Q: Which surface of the target does the binder cover?

A: A mostly helical face of the Doc toxin (death on curing protein) from Xanthomonadaceae, together with a strand near its N-terminus. Hydrophobic side chains lie among acidic and basic ones there. Every structure and outcome here is computed, and none is measured.

Q: The target sequence is: MAAMRVVIDPGYERAVAAALDLLIDQDALLAAERLLERALRFLPALLAQFPRAGRDSIARNPASDKVSMAVEHLHALLGDDIELREYLLDDYLALYAIRHETVTLLTLRHHRQSGFALVT

The starting minibinder, of 69 residues, is: MNFDISPDQEKRMEDFIFEQIAKILKKNLGGLTDEQIEFVLKDPEKAMEMLNDKQRDFVRQFMKIVNAY

Predicted structure:
């Protein structure tokens, strides 16, 4: 089965940059390096091969303002045949869409976990 | 793993990655000027000669992310 085409939405890039800026401001430079590699190298390659590796985002939290805005934007541009999913990257959730043979990375948000979840 | 991405999209993503790496390097290598950081990004092999061991390790990790060509 052929790998799917990957598209990186500018909103995804801006969300990654904002998360990186926060980590850099906290002097968490290894975490910033890891996020950069996972968000921009690992995840696109993974989803090209396994587009349904993430979870169905509508079933988990369809009322989120960020998800609602992204869905409206995509429906206005591409129609109603969009499948939305979320993939957990450490403390972040990456929102992406599947349509036809294309995976589009849409945005990234913090999972609302503090550093306490990483220190037990 | 391979993924299909347009040449324009690939270039934009590479440019974005370099921009983020420069921010991280500037923070971690705070004794270097913006010109020296740009030199590290353009010629990491030669730049290694001016770095200490911790800085070299950090730059090596970034070379993996960039897939240094």
């Amino acid at each position: 089965m052929a790998a799917m085409r990957v598209v990186i939405d500018p909103g995804y890039e801006r969300a990654v940059a904002a998360a990186l800026d926060l980590l850099i401001d906290q002097d968490a430079l290894l975490a910033a390096e890891r996020l950069l590699e996972r968000a921009l190298r690992f995840l696109p390659a993974l989803l090209a091969q396994f587009p349904r590796a993430g979870r169905d985002s509508i079933a988990r939290n369809p009322a989120s303002d960020k998800v609602s805005m992204a869905v409206e934007h995509l429906h206005a541009l591409l129609g109603d045949d969009i499948e939305l999913r979320e993939y957990l990257l450490d403390d972040y959730l990456a929102l992406y869409a599947i349509r036809h043979e294309t995976v589009t990375l849409l945005t990234l948000r913090h999972h609302r976990q503090s550093g306490f979840a990483l220190v037990t | 793993m391979n993924f299909d991405i347009s040449p324009d999209q690939e270039k934009r993503m590479e440019d974005f990655i370099f921009e983020q790496i420069a921010k991280i390097l500037k923070k971690n290598l705070g004794g270097l000027t913006d010109e020296q950081i740009e030199f590290v990004l353009k010629d990491p092999e030669k730049a290694m000669e001016m770095l200490n061991d911790k800085q070299r390790d950090f730059v090596r990790q970034f070379m993996k992310i960039v897939n240094a060509y």

Taking the best design so far as the reference, how does p.Phe3Gln/p.Lys27Arg in the binder affect the bound state?

A: It is predicted to destabilise it. In the reference, Phe3 in the binder's N-terminal loop rests on target Val6, Pro44 and Ala45, while Lys27 in helix 1 lies against target Ile24 and Leu29. The variant has no reliable pose. Polar glutamine probably suits that hydrophobic patch poorly, but the two effects cannot be separated.

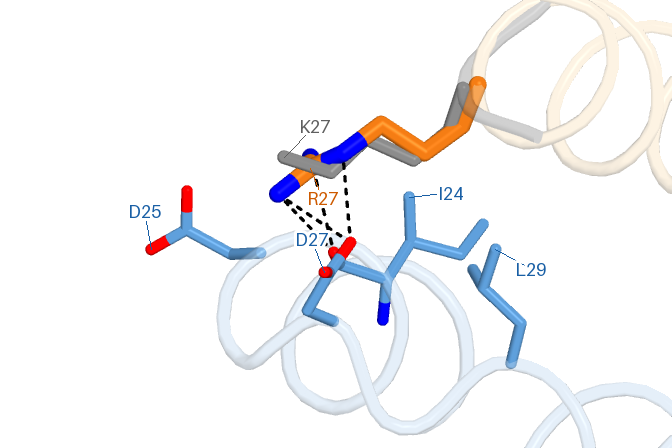
Binder p.Lys27Arg near target Ile24, Asp25, Asp27 and Leu29, with the old side chain gray, the new one orange and target residues blue. Each close-up shows one of several predicted models, with close polar atoms joined by dashes; the text counts only contacts that most of the models share.

Q: Describe how p.Ile24Phe binds compared with the reference.

A: More weakly, by prediction. Binder Ile24, in helix 1, fits among the target's Ile24, Leu29 and Ala32. With phenylalanine, the binder's placement becomes uncertain. Both residues are hydrophobic, so the ring may simply be too bulky.

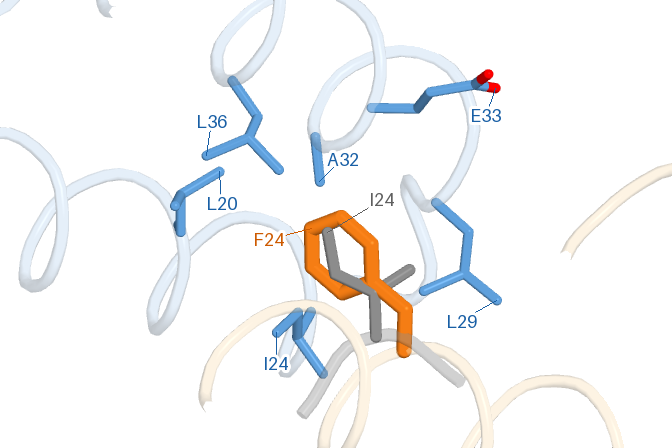
Binder p.Ile24Phe among target Leu20, Ile24, Leu29, Ala32 and Leu36.

Q: Is p.Arg12Asn/p.Lys23Asp expected to increase affinity?

A: No, a decrease is expected. On binder helix 1, Arg12 forms a salt bridge with target Glu13 and a hydrogen bond to the backbone of target Ile8, while Lys23 pairs with target Asp21. No dependable pose emerges. Both positive charges are gone, and aspartate could repel Asp21.

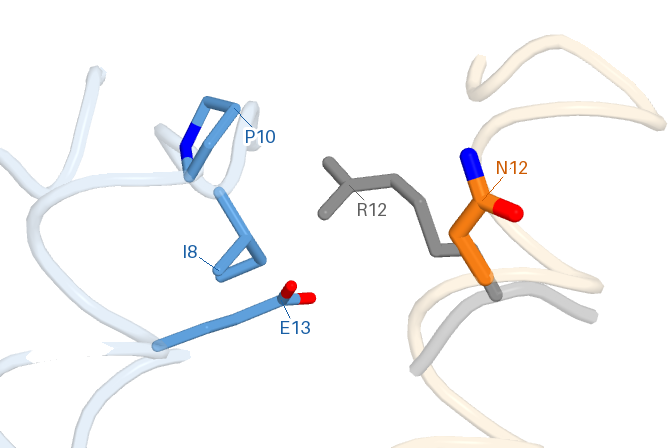
Binder p.Arg12Asn, overlaid on the earlier pose, near target Ile8, Pro10 and Glu13.

Q: Weaker or stronger: the binder with p.Arg12Val?

A: Weaker in the prediction, with no clear binding arrangement. This isolates binder position 12. Valine's side chain can supply neither the salt bridge nor the hydrogen bond, and its beta branching is also unfavourable in a helix.

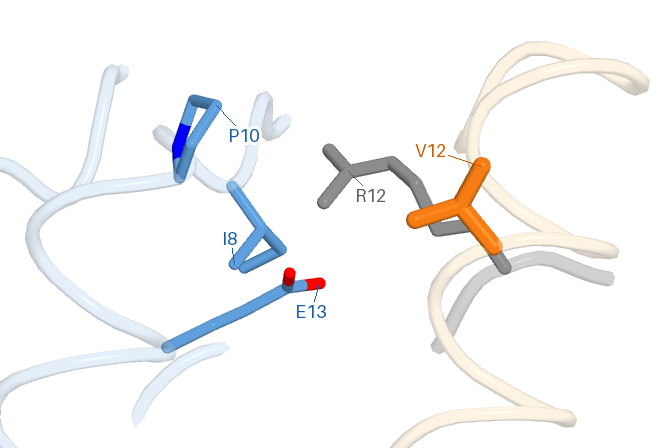
Binder p.Arg12Val beside target Ile8, Pro10 and Glu13.

Q: Does p.Arg12Leu improve on the reference?

A: No, predicted binding declines, and the pose is again unresolved. Leucine suits helices well, so valine's branching is unlikely to be the whole explanation. The shared loss of arginine's polar contacts with target Glu13 and Ile8 fits better.

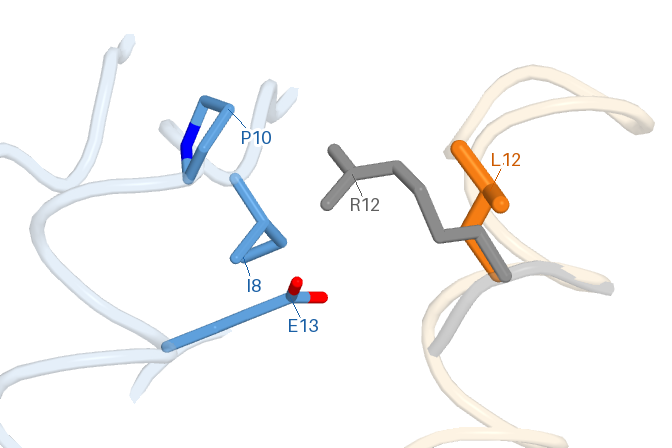
Binder p.Arg12Leu beside target Ile8, Pro10 and Glu13.

Q: What is the impact of p.Asp4Glu/p.Phe16Leu on the bound state?

A: The modelled complex is destabilised. Binder loop residue Asp4 makes a backbone-to-backbone hydrogen bond with target Val6, and Phe16 in helix 1 covers target Glu13, Val16, Ala17 and Leu40. The new contacts are uncertain. Glutamate could in principle keep a backbone bond, so losing the broad ring is the likelier cause, though it is not isolated.

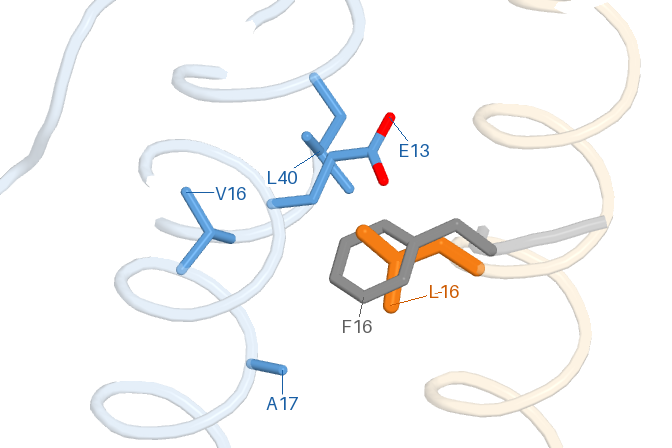
Binder p.Phe16Leu with target Glu13, Val16, Ala17 and Leu40.

Q: How does p.Ser6Asp/p.Phe16Arg bind relative to the reference?

A: It is predicted to bind more weakly, and cannot be placed reliably. Binder Ser6, in the loop, only grazes target Arg5. Replacing Phe16 brings a charge to a largely nonpolar site, a plausible penalty, although aspartate may contribute too.

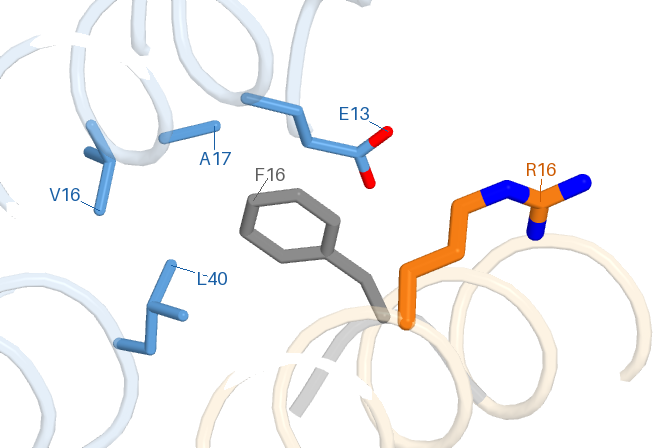
Binder p.Phe16Arg, overlaid on the earlier pose, with target Glu13, Val16, Ala17 and Leu40.

Q: Should p.Gln9Met/p.Arg12Asn raise affinity?

A: No, it is expected to lower it. Both original helix 1 residues hydrogen-bond to the backbone of target Ile8. Methionine lacks glutamine's amide, and asparagine is shorter than arginine and uncharged. With no trustworthy pose, and Arg12 already sensitive alone, the importance of Gln9 remains open.

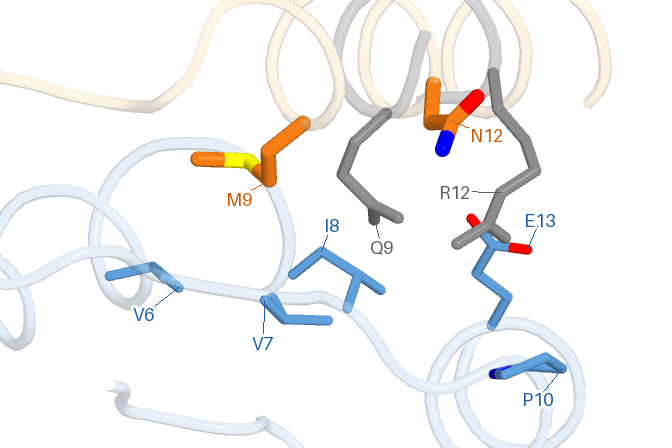
Binder p.Gln9Met/p.Arg12Asn near target Val6, Val7, Ile8, Pro10 and Glu13.

Q: Weaker or stronger with p.Met1Phe?

A: Neither, as predicted, so Met1 stays. Neither side chain at the binder's tip holds a steady target contact. Elsewhere, binder Met13 gains contact with target Leu40 and binder Gln61 loses target Glu33, with no evident net effect.

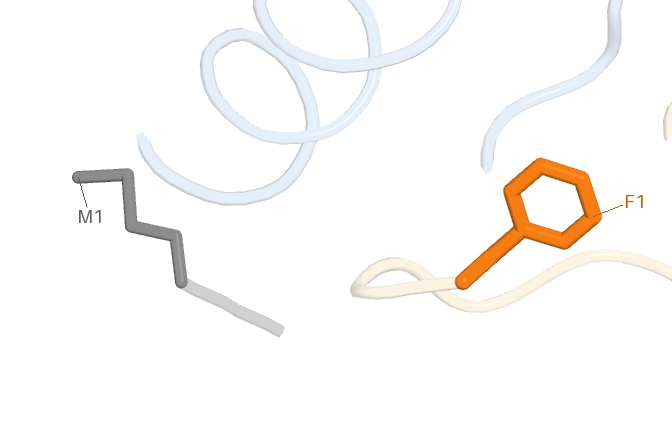
Binder p.Met1Phe, with the old binder overlaid on the new pose and no target residue close enough to draw.

Q: Has binding improved with p.Phe16Asp?

A: No, computed binding declines, leaving no well-defined pose. This time binder Phe16 changes alone. Aspartate removes the large hydrophobic surface and may repel target Glu13. The leucine and arginine variants are also consistent with a need for the ring.

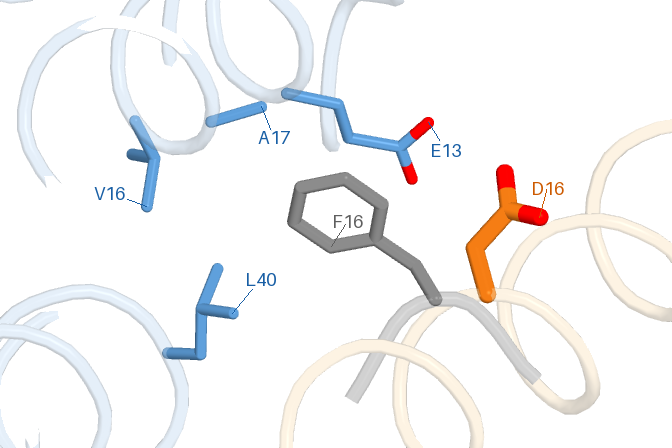
Binder p.Phe16Asp, overlaid on the earlier pose, with target Glu13, Val16, Ala17 and Leu40.

Q: How would you characterise the effect of p.Ile17Pro on the complex?

A: The prediction is destabilisation. Binder Ile17 leans on target Leu40, whereas proline's contacts cannot be assigned. Lacking a backbone amide hydrogen, proline probably disrupts the middle of helix 1, which carries much of the interface.

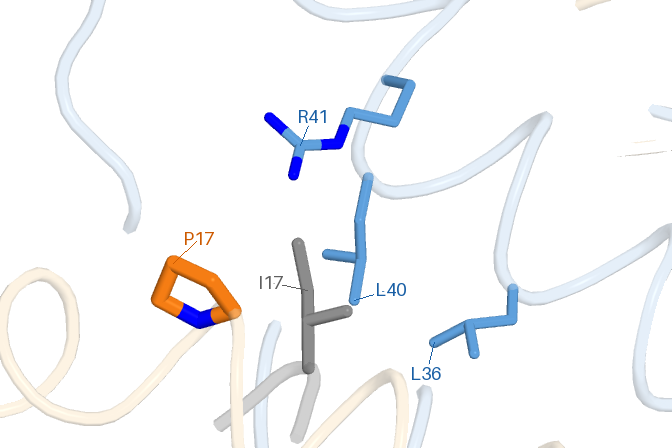
Binder p.Ile17Pro, overlaid on the earlier pose, near target Leu36, Leu40 and Arg41.

Q: Describe the binding of p.Lys27Ile/p.Phe62Asn against the reference.

A: It is modelled as weaker, with an uncertain pose. In the reference, binder Lys27 meets target Ile24 and Leu29, while Phe62 in helix 4 just brushes target Glu33. Isoleucine may fit poorly, or losing the ring may loosen the binder's own fold. The contacts cannot decide.

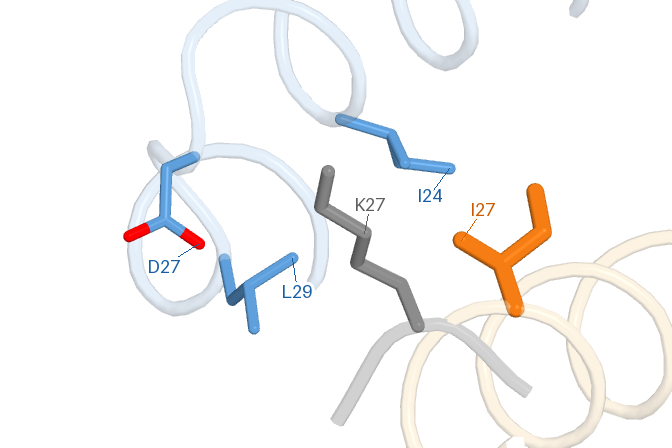
Binder p.Lys27Ile near target Ile24, Asp27 and Leu29.

Q: Is higher affinity expected from p.Met13Leu?

A: Yes, an increase is expected, and this becomes the reference. In binder helix 1, Met13 touches target Ile8, whereas Leu13 sits against target Leu40. Binder Gln61 also loses target Glu33. Leucine is less flexible than methionine and may settle on this hydrophobic surface at a lower cost.

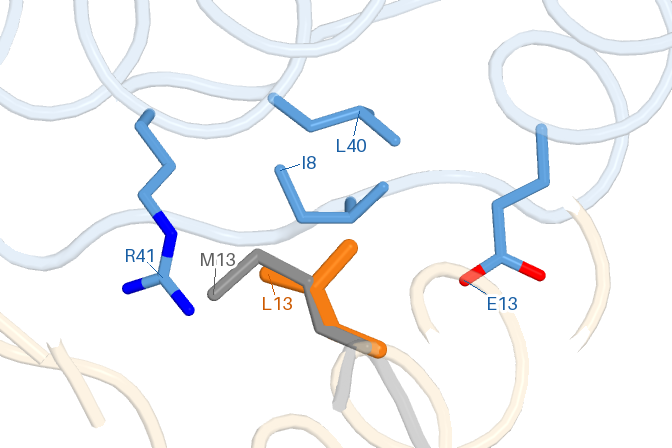
Binder p.Met13Leu with target Ile8, Glu13, Leu40 and Arg41.

Q: Weaker or stronger when p.Lys27Val is added?

A: Weaker, by prediction, so lysine stays. Binder Lys27 contacts target Ile24, Asp27 and Leu29 in this reference. Valine keeps the hydrophobic partners but loses Asp27, suggesting that reach or positive charge helps here. Its beta branching may also strain the helix.

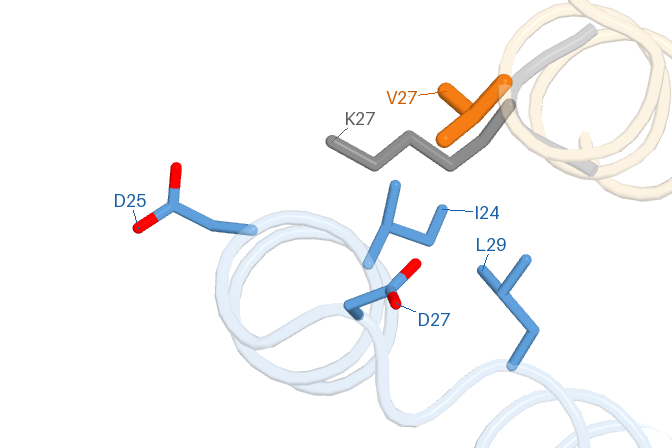
Binder p.Lys27Val near target Ile24, Asp25, Asp27 and Leu29.

Q: Does p.Phe3Tyr/p.Val66Ala improve binding?

A: Yes, predicted binding improves, and both substitutions carry forward. Binder Tyr3 keeps target Val6, Pro44 and Ala45 and also reaches Ala48. In helix 4, Val66 has no steady target contact, but the backbone of Ala66 hydrogen-bonds to target Arg41. That arginine also gains a salt bridge with binder Glu14 and contact with binder Ile17, while binder Phe62 meets target Leu36. The smaller alanine may let the helices settle closer, but this variant cannot assign credit.

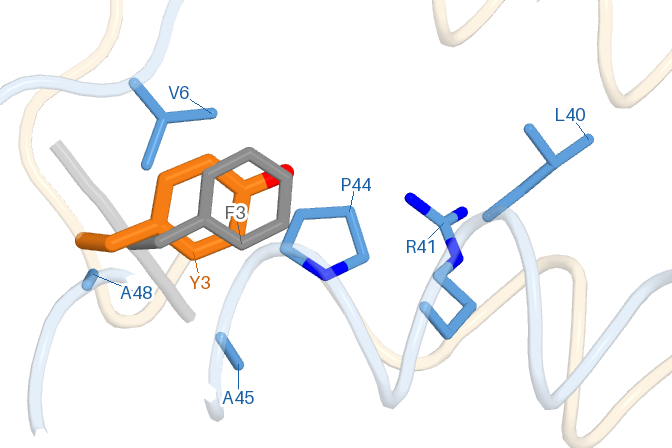
Binder p.Phe3Tyr with target Val6, Pro44, Ala45 and Ala48.

Q: What does p.Ile21Lys do to the bound state?

A: It greatly stabilises the modelled complex, giving a new reference. Binder Ile21, in helix 1, touches target Leu36. Lysine keeps that contact and adds salt bridges to target Glu33 and Glu37, so its hydrocarbon stem and charged tip appear to match a hydrophobic spot with an acidic rim. That seems to outweigh the nearby positive charge of target Arg41 and the loss of Leu36 contacts from binder Gln20, Phe62 and Ile65.

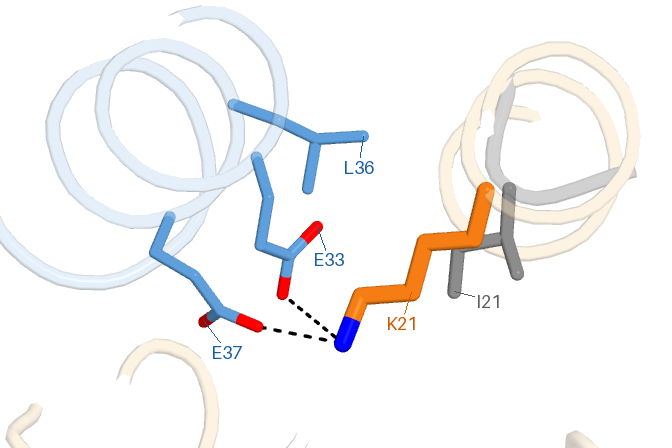
Binder p.Ile21Lys with target Glu33, Leu36 and Glu37.

Q: Is p.Leu13Ile/p.Asn28Glu expected to increase affinity?

A: No, little change is expected, and neither is kept. Binder Ile13 retains target Leu40 and adds Ile8 and Glu13, while Glu28 in helix 1 only skims target Leu29, on which Asn28 rests. Binder Tyr3 trades target Ala48 for Arg41 and a hydrogen bond to the Leu40 backbone. These shifts may cancel, or each may be small.

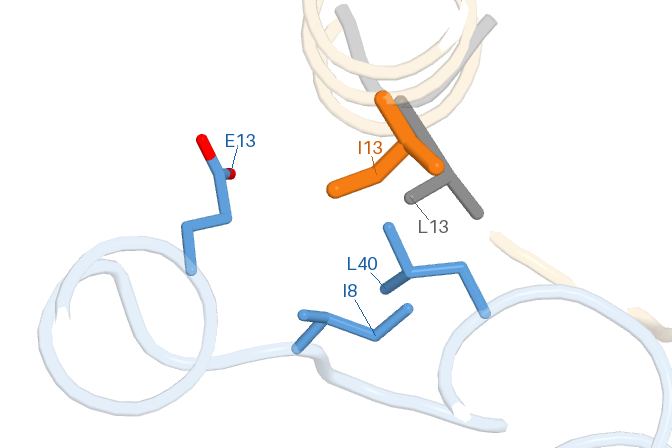
Binder p.Leu13Ile with target Ile8, Glu13 and Leu40.

Q: Weaker or stronger: the binder with p.Lys27Gly?

A: Neither in the prediction, so the reference stands. Glycine gives up target Ile24 and scarcely reaches Leu29, and binder Lys23 and Asn28 lose those same respective partners. Lysine's contacts thus look dispensable here, so lost reach alone is a poor explanation for valine's decline. Valine's shape or the different reference might matter, but the contacts do not settle it.

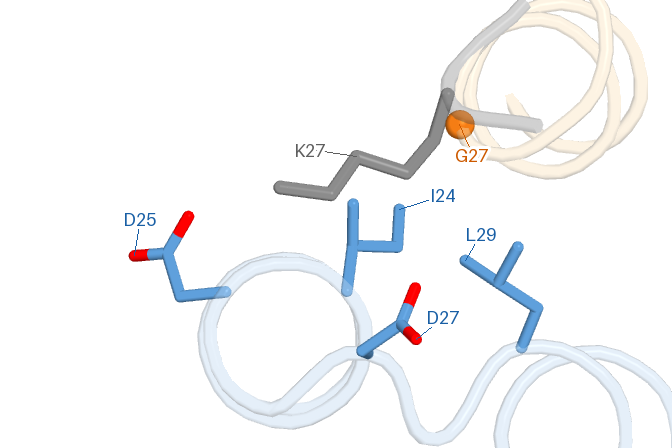
Binder p.Lys27Gly near target Ile24, Asp25, Asp27 and Leu29.

Q: Compared with the reference, has p.Tyr3Phe improved binding?

A: No, predicted binding is on a par, and tyrosine stays. Binder Phe3 holds target Val6, Pro44 and Ala45 but loses Ala48. Elsewhere, binder Ile17 and Gln20 gain target Leu36, and binder Gln9 loses its packing against target Ile8. The hydroxyl seems unnecessary, which points indirectly to Ala66 in the earlier paired gain.

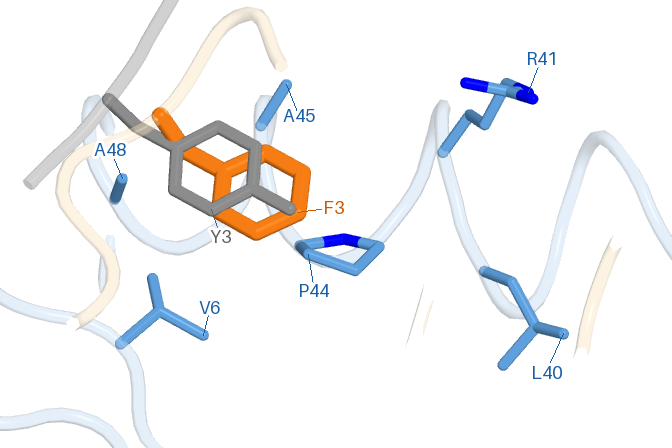
Binder p.Tyr3Phe with target Val6, Pro44, Ala45 and Ala48.

Q: Which design is best overall?

A: The one carrying p.Phe3Tyr/p.Met13Leu/p.Ile21Lys/p.Val66Ala. It is predicted to bind far better than the start, with a confidently modelled interface.

Its sequence is: MNYDISPDQEKRLEDFIFEQKAKILKKNLGGLTDEQIEFVLKDPEKAMEMLNDKQRDFVRQFMKIANAY

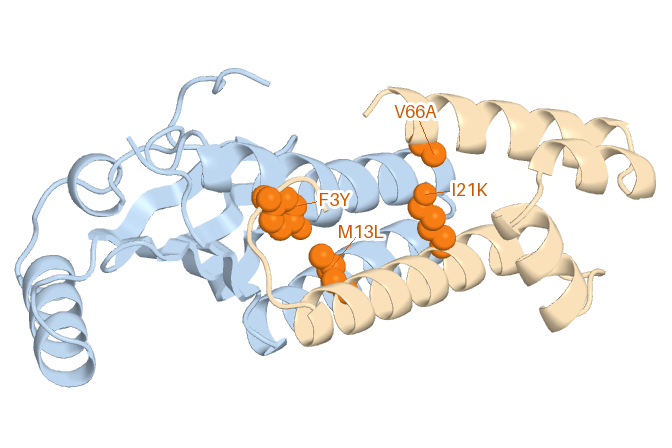
The whole final complex, with the target pale blue, the binder pale orange and side chains that differ from the start as orange spheres.

Q: What does this target want from a binder?

A: The predictions favour a helix with well-fitted hydrophobic residues flanked by complementary charges. On the binder, that means Phe16 over target Ala17 and Leu40, aliphatic residues at 13 and 17 against Leu40, and a compact Ile24 by target Leu29 and Ala32. Binder Lys21, pairing with target Glu33 and Glu37, gives the largest predicted gain. Arg12 is worth keeping, although its starting contacts are not evident in the final interface. Binder Lys23 and Glu14 pair with target Asp21 and Arg41, but neither is varied alone.

Outside that helix, the predictions favour phenylalanine or tyrosine at binder position 3 and probably a small residue at 66, while binder Phe58 and Ile65 cover the area around target Leu30. They disfavour proline within helix 1, a bulky ring at 24, valine at 27, aliphatic replacements for Arg12 and loss of the ring at 16.